Substitutions in a minibinder against a BLUF domain-containing protein

The target, a BLUF domain-containing protein from Alphaproteobacteria: MSMIQLIYASRPFGFDEAMLNGILMDARRCNARDDITGALICRADLYLQLLEGPQAAVDATFARISDDHRHLDLRLLSRREVTKRLFPDWTMRDDPARSWMWSQQEVTAGAVERATAAEAVAIFERLAGEPTG

The starting minibinder, 94 residues long: SLEEKAKKLIEELAKYKKYANEKEAYKFAEAMPKGKLRKYALNIVDKVKNYDAEELKEKLKESLSSLKDEKDLKLALEAMEKILEFIKEEKKKQ

A model of the two together, with the target as the first chain:
Amino acid sequence: MSMIQLIYASRPFGFDEAMLNGILMDARRCNARDDITGALICRADLYLQLLEGPQAAVDATFARISDDHRHLDLRLLSRREVTKRLFPDWTMRDDPARSWMWSQQEVTAGAVERATAAEAVAIFERLAGEPTG
Amino acid sequence: SLEEKAKKLIEELAKYKKYANEKEAYKFAEAMPKGKLRKYALNIVDKVKNYDAEELKEKLKESLSSLKDEKDLKLALEAMEKILEFIKEEKKKQ
Repeated sequence: MSMIQLIYASRPFGFDEAMLNGILMDARRCNARDDITGALICRADLYLQLLEGPQAAVDATFARISDDHRHLDLRLLSRREVTKRLFPDWTMRDDPARSWMWSQQEVTAGAVERATAAEAVAIFERLAGEPTG
Repeated sequence: SLEEKAKKLIEELAKYKKYANEKEAYKFAEAMPKGKLRKYALNIVDKVKNYDAEELKEKLKESLSSLKDEKDLKLALEAMEKILEFIKEEKKKQ
């Protein structure tokens, strides 16, 4: 059965651990309710998030995320149909950024704005293939 | 300068945070028209709620330093001004 996978970027208004924890708590609760799984990559200048699940649920969740004041400058990077989940066991996996992802300098220079859907997917495919911990 | 204005607003907001009524501050920020100004205002109210005065100064400095251009800085400072003025009005009622 097909689902959709959606990847977006945004940024925090400065690093704020309490704000991030609130985002994660809300995401885990809502995703469990809506049969959504995914991952959040977080860094002081960048949030990257993947959501996967039933189309109506994912689209509704993305609309709510667009209005969330806990992040800024939301940009959709990829939306595609999929037949399998990348993060089937996670209502929201949270991960620090890796050295092979865009650097802060690259983000400042516009890497997110120039990202292709394929690049965004590759980031999460590589992350999903890494051992946890 | 915008830098001097930012320093003053951060100090003032930290000084006045003890007079903030969280519920009323959220209502005030939520009443703003949808857009970046409202997002900044709601974020600032969250920080006022979550942090003591000294931590709040640090978090607001980090937040303003994270902004990439002058238009966003001006909007964030405007949001800080609006929240500060609201809190000052709340103090007058006490």

The site lay mostly on two target loops, one running from Arg11 to Asp16 and the other from Asp68 to Asp73, with Ala18 and Met19 on an adjoining helix. The binder's third helix reached across both loops, while its fourth and fifth helices helped surround target Phe13. All structures and outcomes described here were computed, and none was measured at the bench. Each mutant was made from, and compared with, the best design up to that point, called the parent.

1. With asparagine 43 changed to proline, predicted binding deteriorated sharply. Asn43, in the binder's third helix, had rested against target Phe13 and Met19 and hydrogen-bonded to the backbone of His69. The mutant could not be placed reliably on the target. Proline cannot donate that bond and probably disturbed the helix too.

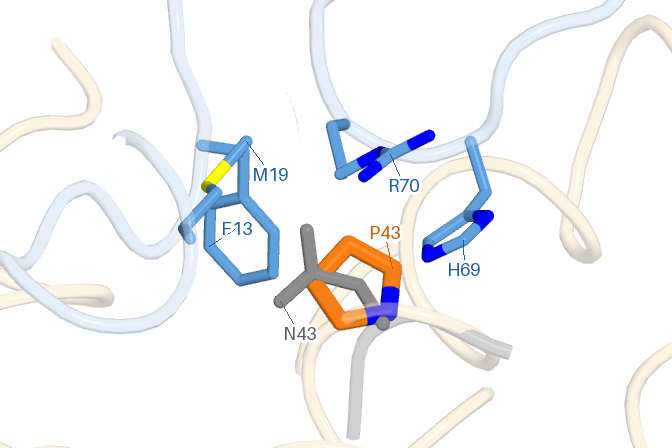
Asparagine 43 (gray) to proline (orange), with target Phe13, Met19, His69 and Arg70 in blue. In every panel, a dashed line is a polar contact in that particular model; only those that persist from model to model count as bonds in the text.

2. Taken on its own, tyrosine 40 to tryptophan appeared to disfavor modelled binding strongly. Tyr40, also in the third helix, had bridged target Phe13 and Leu72. No dependable complex emerged, perhaps because the larger indole did not fit between the two loops.

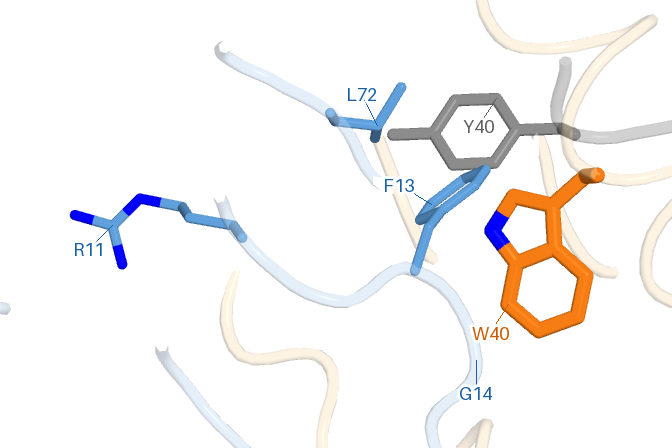
Tyrosine 40 to tryptophan, with target Arg11, Phe13, Gly14 and Leu72.

3. The binder with aspartate 72 changed to leucine was predicted to be comparable to the parent, which was retained. From the fifth helix, Asp72 had formed a salt bridge with target Arg11 while sitting near the like-charged Asp73. Leucine made no lasting contact, though binder Lys47 now touched target Phe13. Removing an attraction and a repulsion together may have evened out.

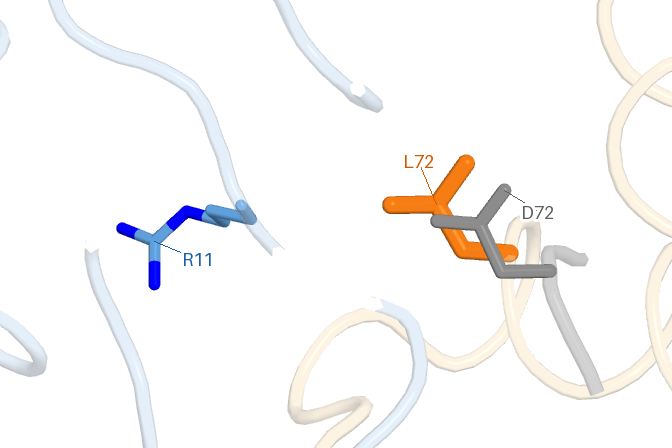
Aspartate 72 to leucine, with target Arg11.

4. Given serine 63 to valine, the mutant was expected to fall far short of the parent. Ser63, in the fourth helix, had lain against target Phe13 and hydrogen-bonded to its backbone. With valine there was no convincing binding mode, suggesting too little room for a branched side chain.

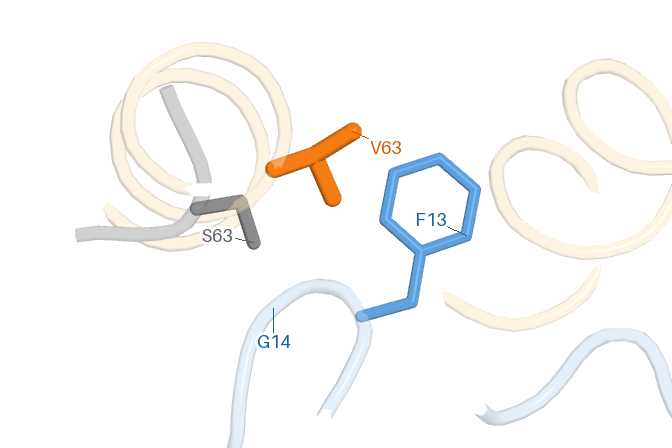
Serine 63 to valine, with target Phe13 and Gly14.

5. Leucine 42 to tyrosine was predicted to bind much more loosely. Leu42, in the third helix, had leaned on target His69, and the mutant's placement was uncertain. A compact aliphatic group probably suited that imidazole better than a long, rigid phenol.

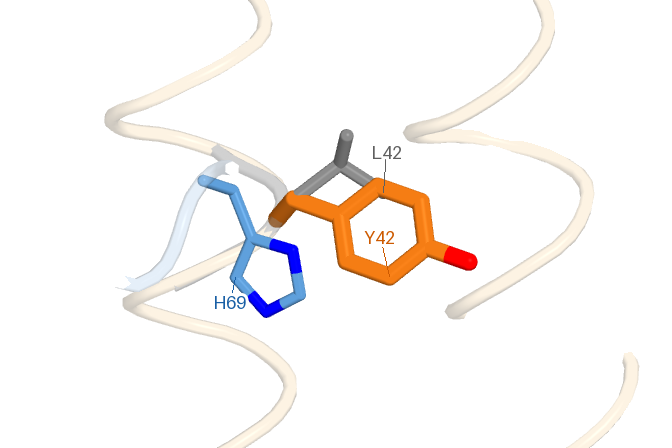
Leucine 42 to tyrosine, with target His69.

6. The aspartate 46 to tyrosine mutant, set against the parent, was a far weaker predicted binder. Asp46, further along the third helix, had touched target Met19 and hydrogen-bonded to His69. No trustworthy complex was found, plausibly because a bulky ring could not stand in for the short carboxylate.

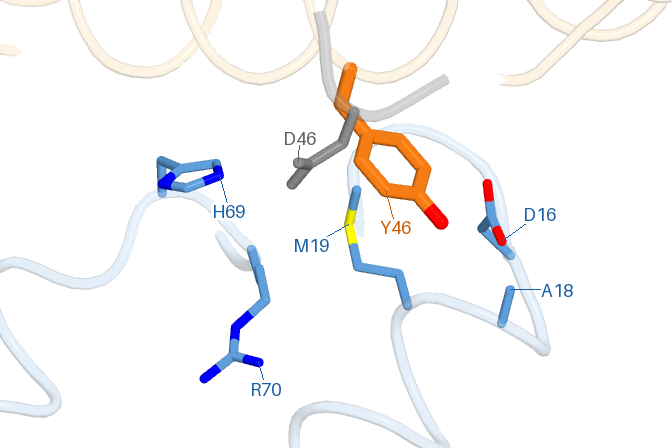
Aspartate 46 to tyrosine, with target Asp16, Met19, His69 and Arg70.

7. With aspartate 46 changed to phenylalanine, computed binding deteriorated, though less severely. The ring kept the contact with target Met19 but lost the hydrogen bond to His69. That loss may have hurt both aromatics, although the contacts did not explain why tyrosine fared worse.

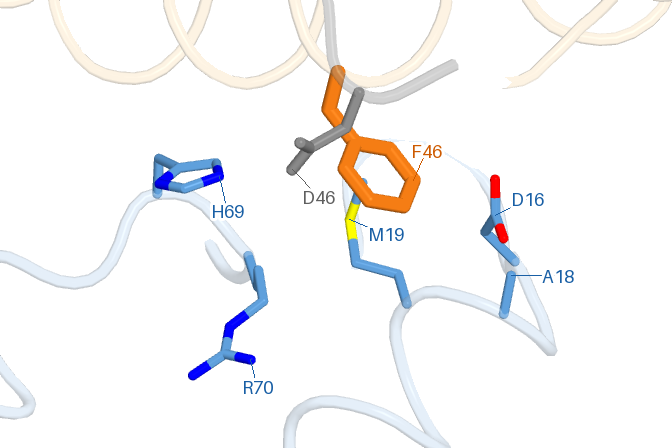
Aspartate 46 to phenylalanine, with target Asp16, Met19, His69 and Arg70.

8. By itself, tyrosine 40 to arginine weighed heavily against predicted binding. The mutant found no reliable position on the target. Tyrosine's partners, target Phe13 and Leu72, are hydrophobic and presumably made poor company for a long, charged side chain.

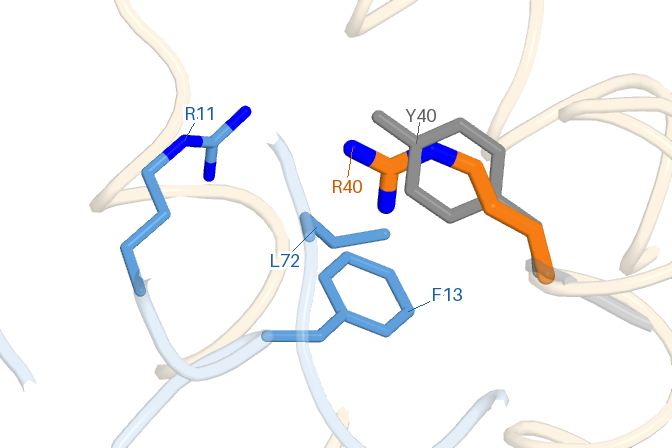
Tyrosine 40 to arginine, overlaid on the parent's pose, with target Arg11, Phe13 and Leu72.

9. The binder with serine 66 changed to glutamine was modelled as much weaker. Binder Ser66, at the end of the fourth helix, had hydrogen-bonded to the backbone of target Gly14. Glutamine may have been too long to do the same, but the complex was too uncertain to tell.

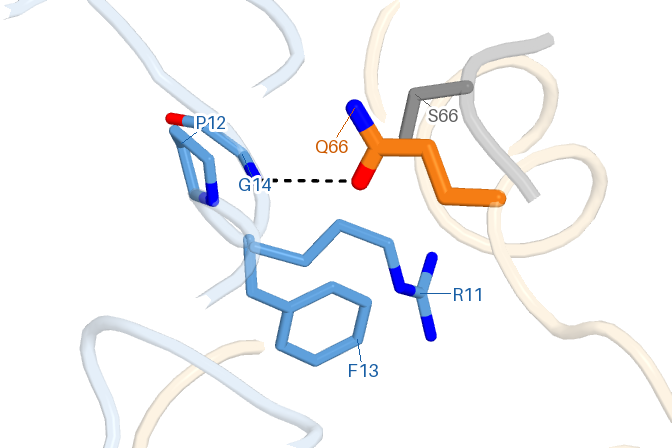
Binder serine 66 to glutamine, with target Arg11, Pro12, Phe13 and Gly14.

10. Given asparagine 43 to tyrosine, binding was expected to fall well below the parent's. No credible arrangement emerged. The ring probably could not reproduce the amide's fit against target Met19 and the His69 backbone.

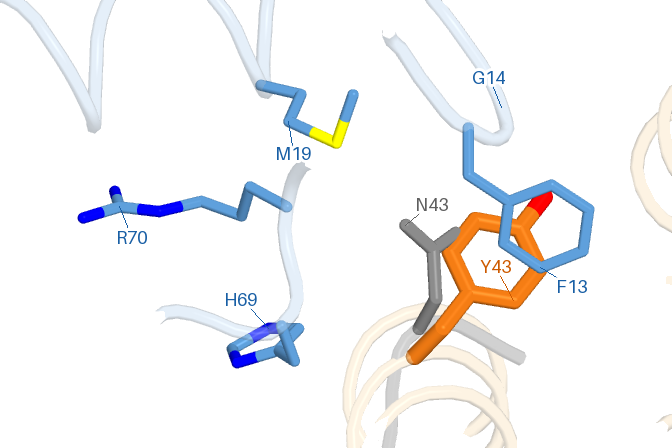
Asparagine 43 to tyrosine, with target Phe13, Gly14, Met19 and His69.

11. Serine 66 to tyrosine was predicted to be about indistinguishable from the parent and was not kept. The ring traded the bond to target Gly14 for contact with Ala44 and Gln104. Binder Tyr40, Lys47 and Asn50 gained contacts with target Arg11, Phe13 and Ala18, respectively, while binder Asn43 lost its bond to His69. The gains may have offset the losses in a way unavailable to glutamine.

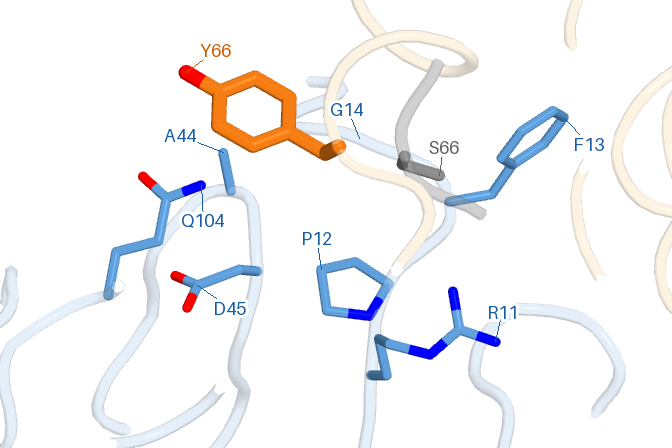
Binder serine 66 to tyrosine, with target Gly14, Ala44, Asp45 and Gln104.

12. The serine 63 to phenylalanine mutant was computed to be a far weaker binder than the parent. Like the valine mutant, it had no well-defined placement, again suggesting that the target backbone at Phe13 came too close to admit extra bulk.

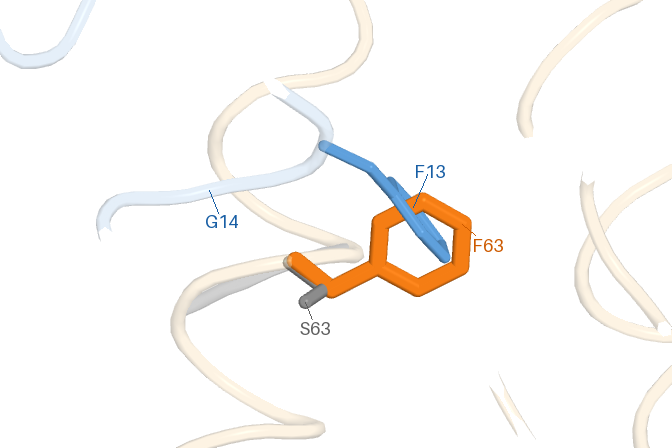
Serine 63 to phenylalanine, overlaid on the parent's pose, with target Phe13 and Gly14.

13. With lysine 39 changed to histidine, predicted binding declined. From the third helix, Lys39 had hydrogen-bonded to the backbone of target Ser66, Asp68 and His71. Histidine bonded to the Asp67 backbone instead and no longer reached Leu72, and binder Leu64 came off target Phe13. A short ring apparently could not replace an ammonium group nested among carbonyls.

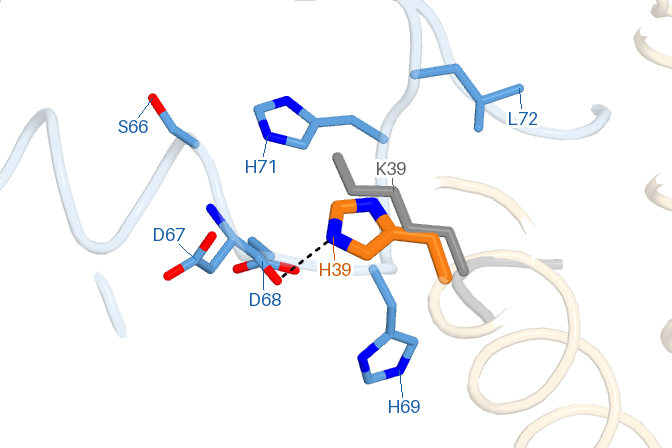
Lysine 39 to histidine, with target Ser66, Asp67, Asp68, His69, His71 and Leu72.

14. Taken alone, lysine 39 to tyrosine appeared to disfavor modelled binding. Tyrosine lay against target His69, His71 and Leu72 but made none of lysine's backbone bonds, and binder Asn43 lost its bond to His69. Packing alone seemed insufficient here.

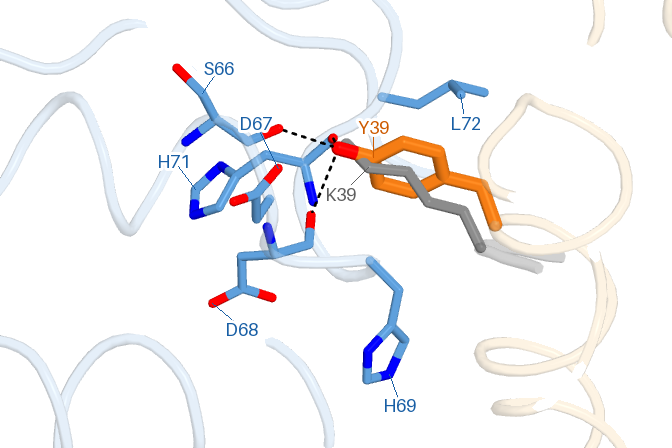
Lysine 39 to tyrosine, with target Ser66, Asp68, His69, His71 and Leu72.

15. The binder with tyrosine 40 changed to leucine was predicted to be stronger and became the parent. Leucine still bridged target Phe13 and Leu72. Binder Lys36 now touched target Leu72 and left the like-charged Arg11, the binder's Ser66 backbone bonded to Arg11, and binder Lys68 paired with target Asp73, though binder Asp72 lost its salt bridge. Unlike tryptophan or arginine, a smaller hydrophobe may have let the surfaces settle together.

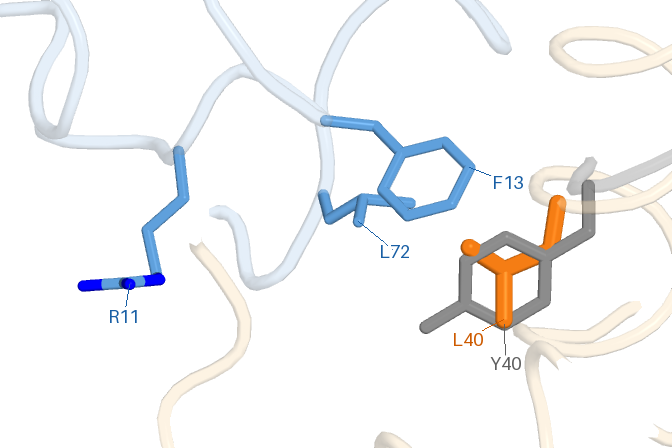
Tyrosine 40 to leucine, with target Arg11, Phe13 and Leu72.

16. Given serine 63 to glycine, the mutant was expected to surpass its Leu40 parent, and it was carried forward. Glycine gave up serine's hydrogen bond and only grazed target Phe13 and Gly14. Binder Lys47 gained contact with Phe13, and Asn50 and Tyr51 reached target Ala18, while binder Lys36 and Ile44 lost touch with Leu72 and Phe13, respectively. Together with the valine and phenylalanine results, this suggested that clearance mattered more than the hydroxyl.

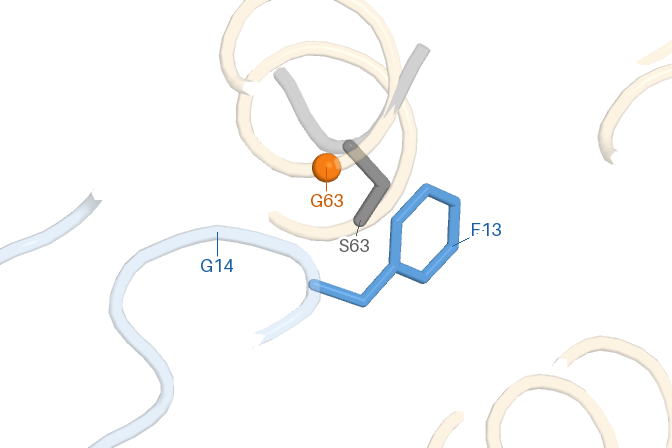
Serine 63 to glycine, with target Phe13 and Gly14.

17. Asparagine 50 to glutamine was predicted to bind about as tightly as the parent and was not adopted. Either amide, at the end of the third helix, rested on target Ala18. Binder Tyr51 lost its Ala18 contacts while Lys36 regained target Leu72, apparently an even exchange.

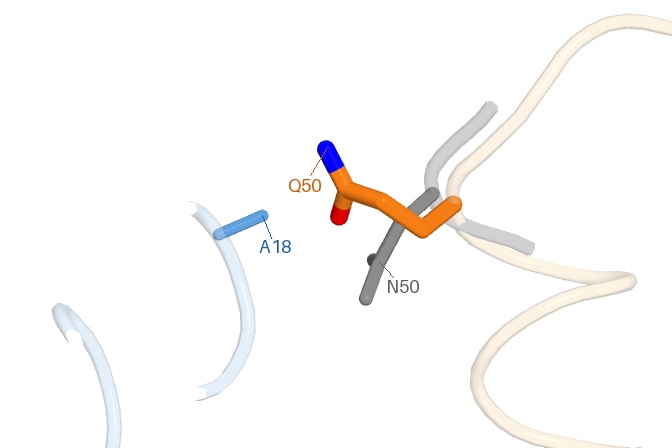
Asparagine 50 to glutamine, with target Ala18.

18. The asparagine 43 to phenylalanine mutant, set against the parent, was a much weaker predicted binder. The ring lay on target Phe13 and Gly14, abandoning Met19 and the His69 backbone. Binder Leu40 lost target Leu72, and Lys47 lost its hold on Phe13, so the ring probably pushed its neighbors out of place.

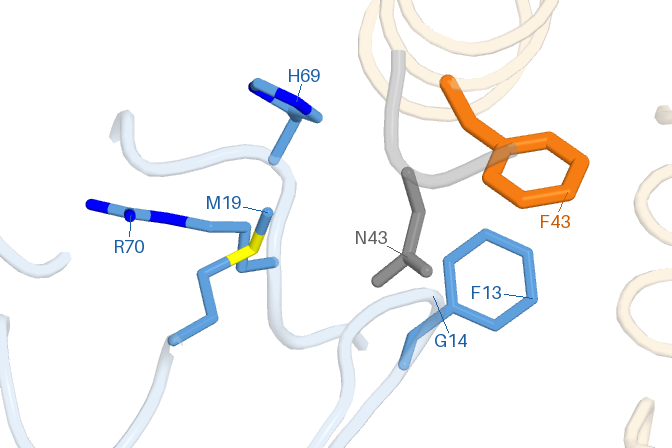
Asparagine 43 to phenylalanine, with target Phe13, Gly14, Met19 and His69.

19. With asparagine 43 changed to glutamine, predicted binding improved, and the substitution was kept. Glutamine preserved the contact with target Met19 and the bond to the His69 backbone, and now rested against His69 in place of Phe13. Binder Ser66 gained contact with target Asp45, while Tyr51 stopped packing against Ala18. The extra methylene seemed to improve the reach without sacrificing the amide.

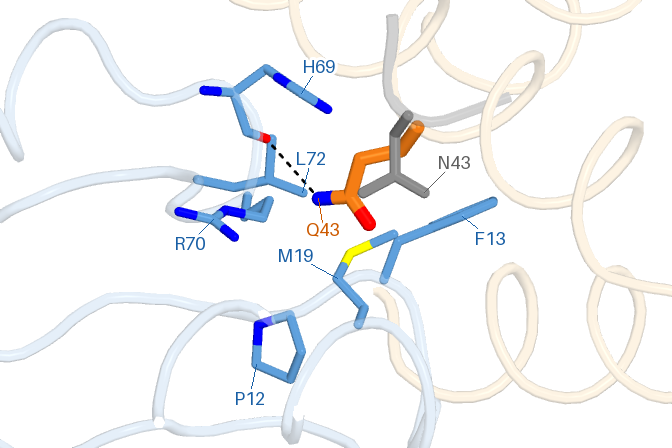
Asparagine 43 to glutamine, with target Phe13, Met19, His69 and Arg70.

The best design combined Leu40, Gln43 and Gly63 and was predicted to bind far better than the start, with a confidently modelled interface: SLEEKAKKLIEELAKYKKYANEKEAYKFAEAMPKGKLRKLALQIVDKVKNYDAEELKEKLKEGLSSLKDEKDLKLALEAMEKILEFIKEEKKKQ

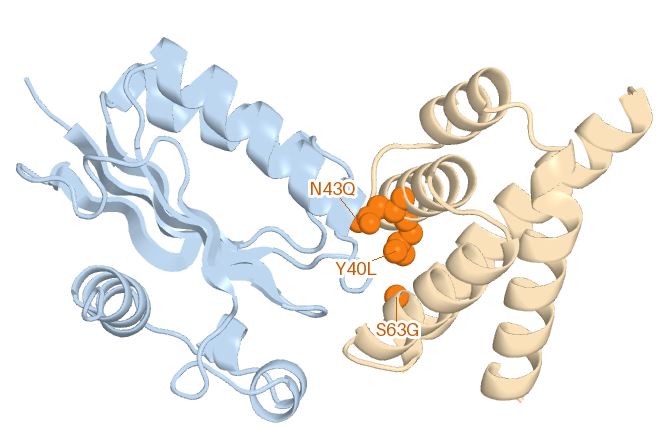
The final complex, with the target in pale blue, the binder in pale orange and the side chains that differ from the start as orange spheres.

Overall, the predictions favored a binder that surrounded target Phe13 with aliphatic side chains, here Leu40, Leu64, Leu67 and Ala76, and offered polar groups to the exposed backbone of both loops. At the target's His69 loop, they preferred lysine at binder position 39, leucine at 42, an amide at 43 (glutamine over asparagine) and aspartate at 46. Binder Lys47 complemented target Asp16, and Lys36 and Lys68 complemented Asp73, although these lysines were never varied.

Binder position 40 did best with a modest hydrophobe and position 63 with no side chain at all. Positions 50 and 72 each tolerated the one change tried, and 66 accepted tyrosine but not glutamine. The predictions argued against aromatic rings at 39, 42, 43, 46 and 63, tryptophan or arginine at 40, proline at 43, and even the bulk of valine at 63.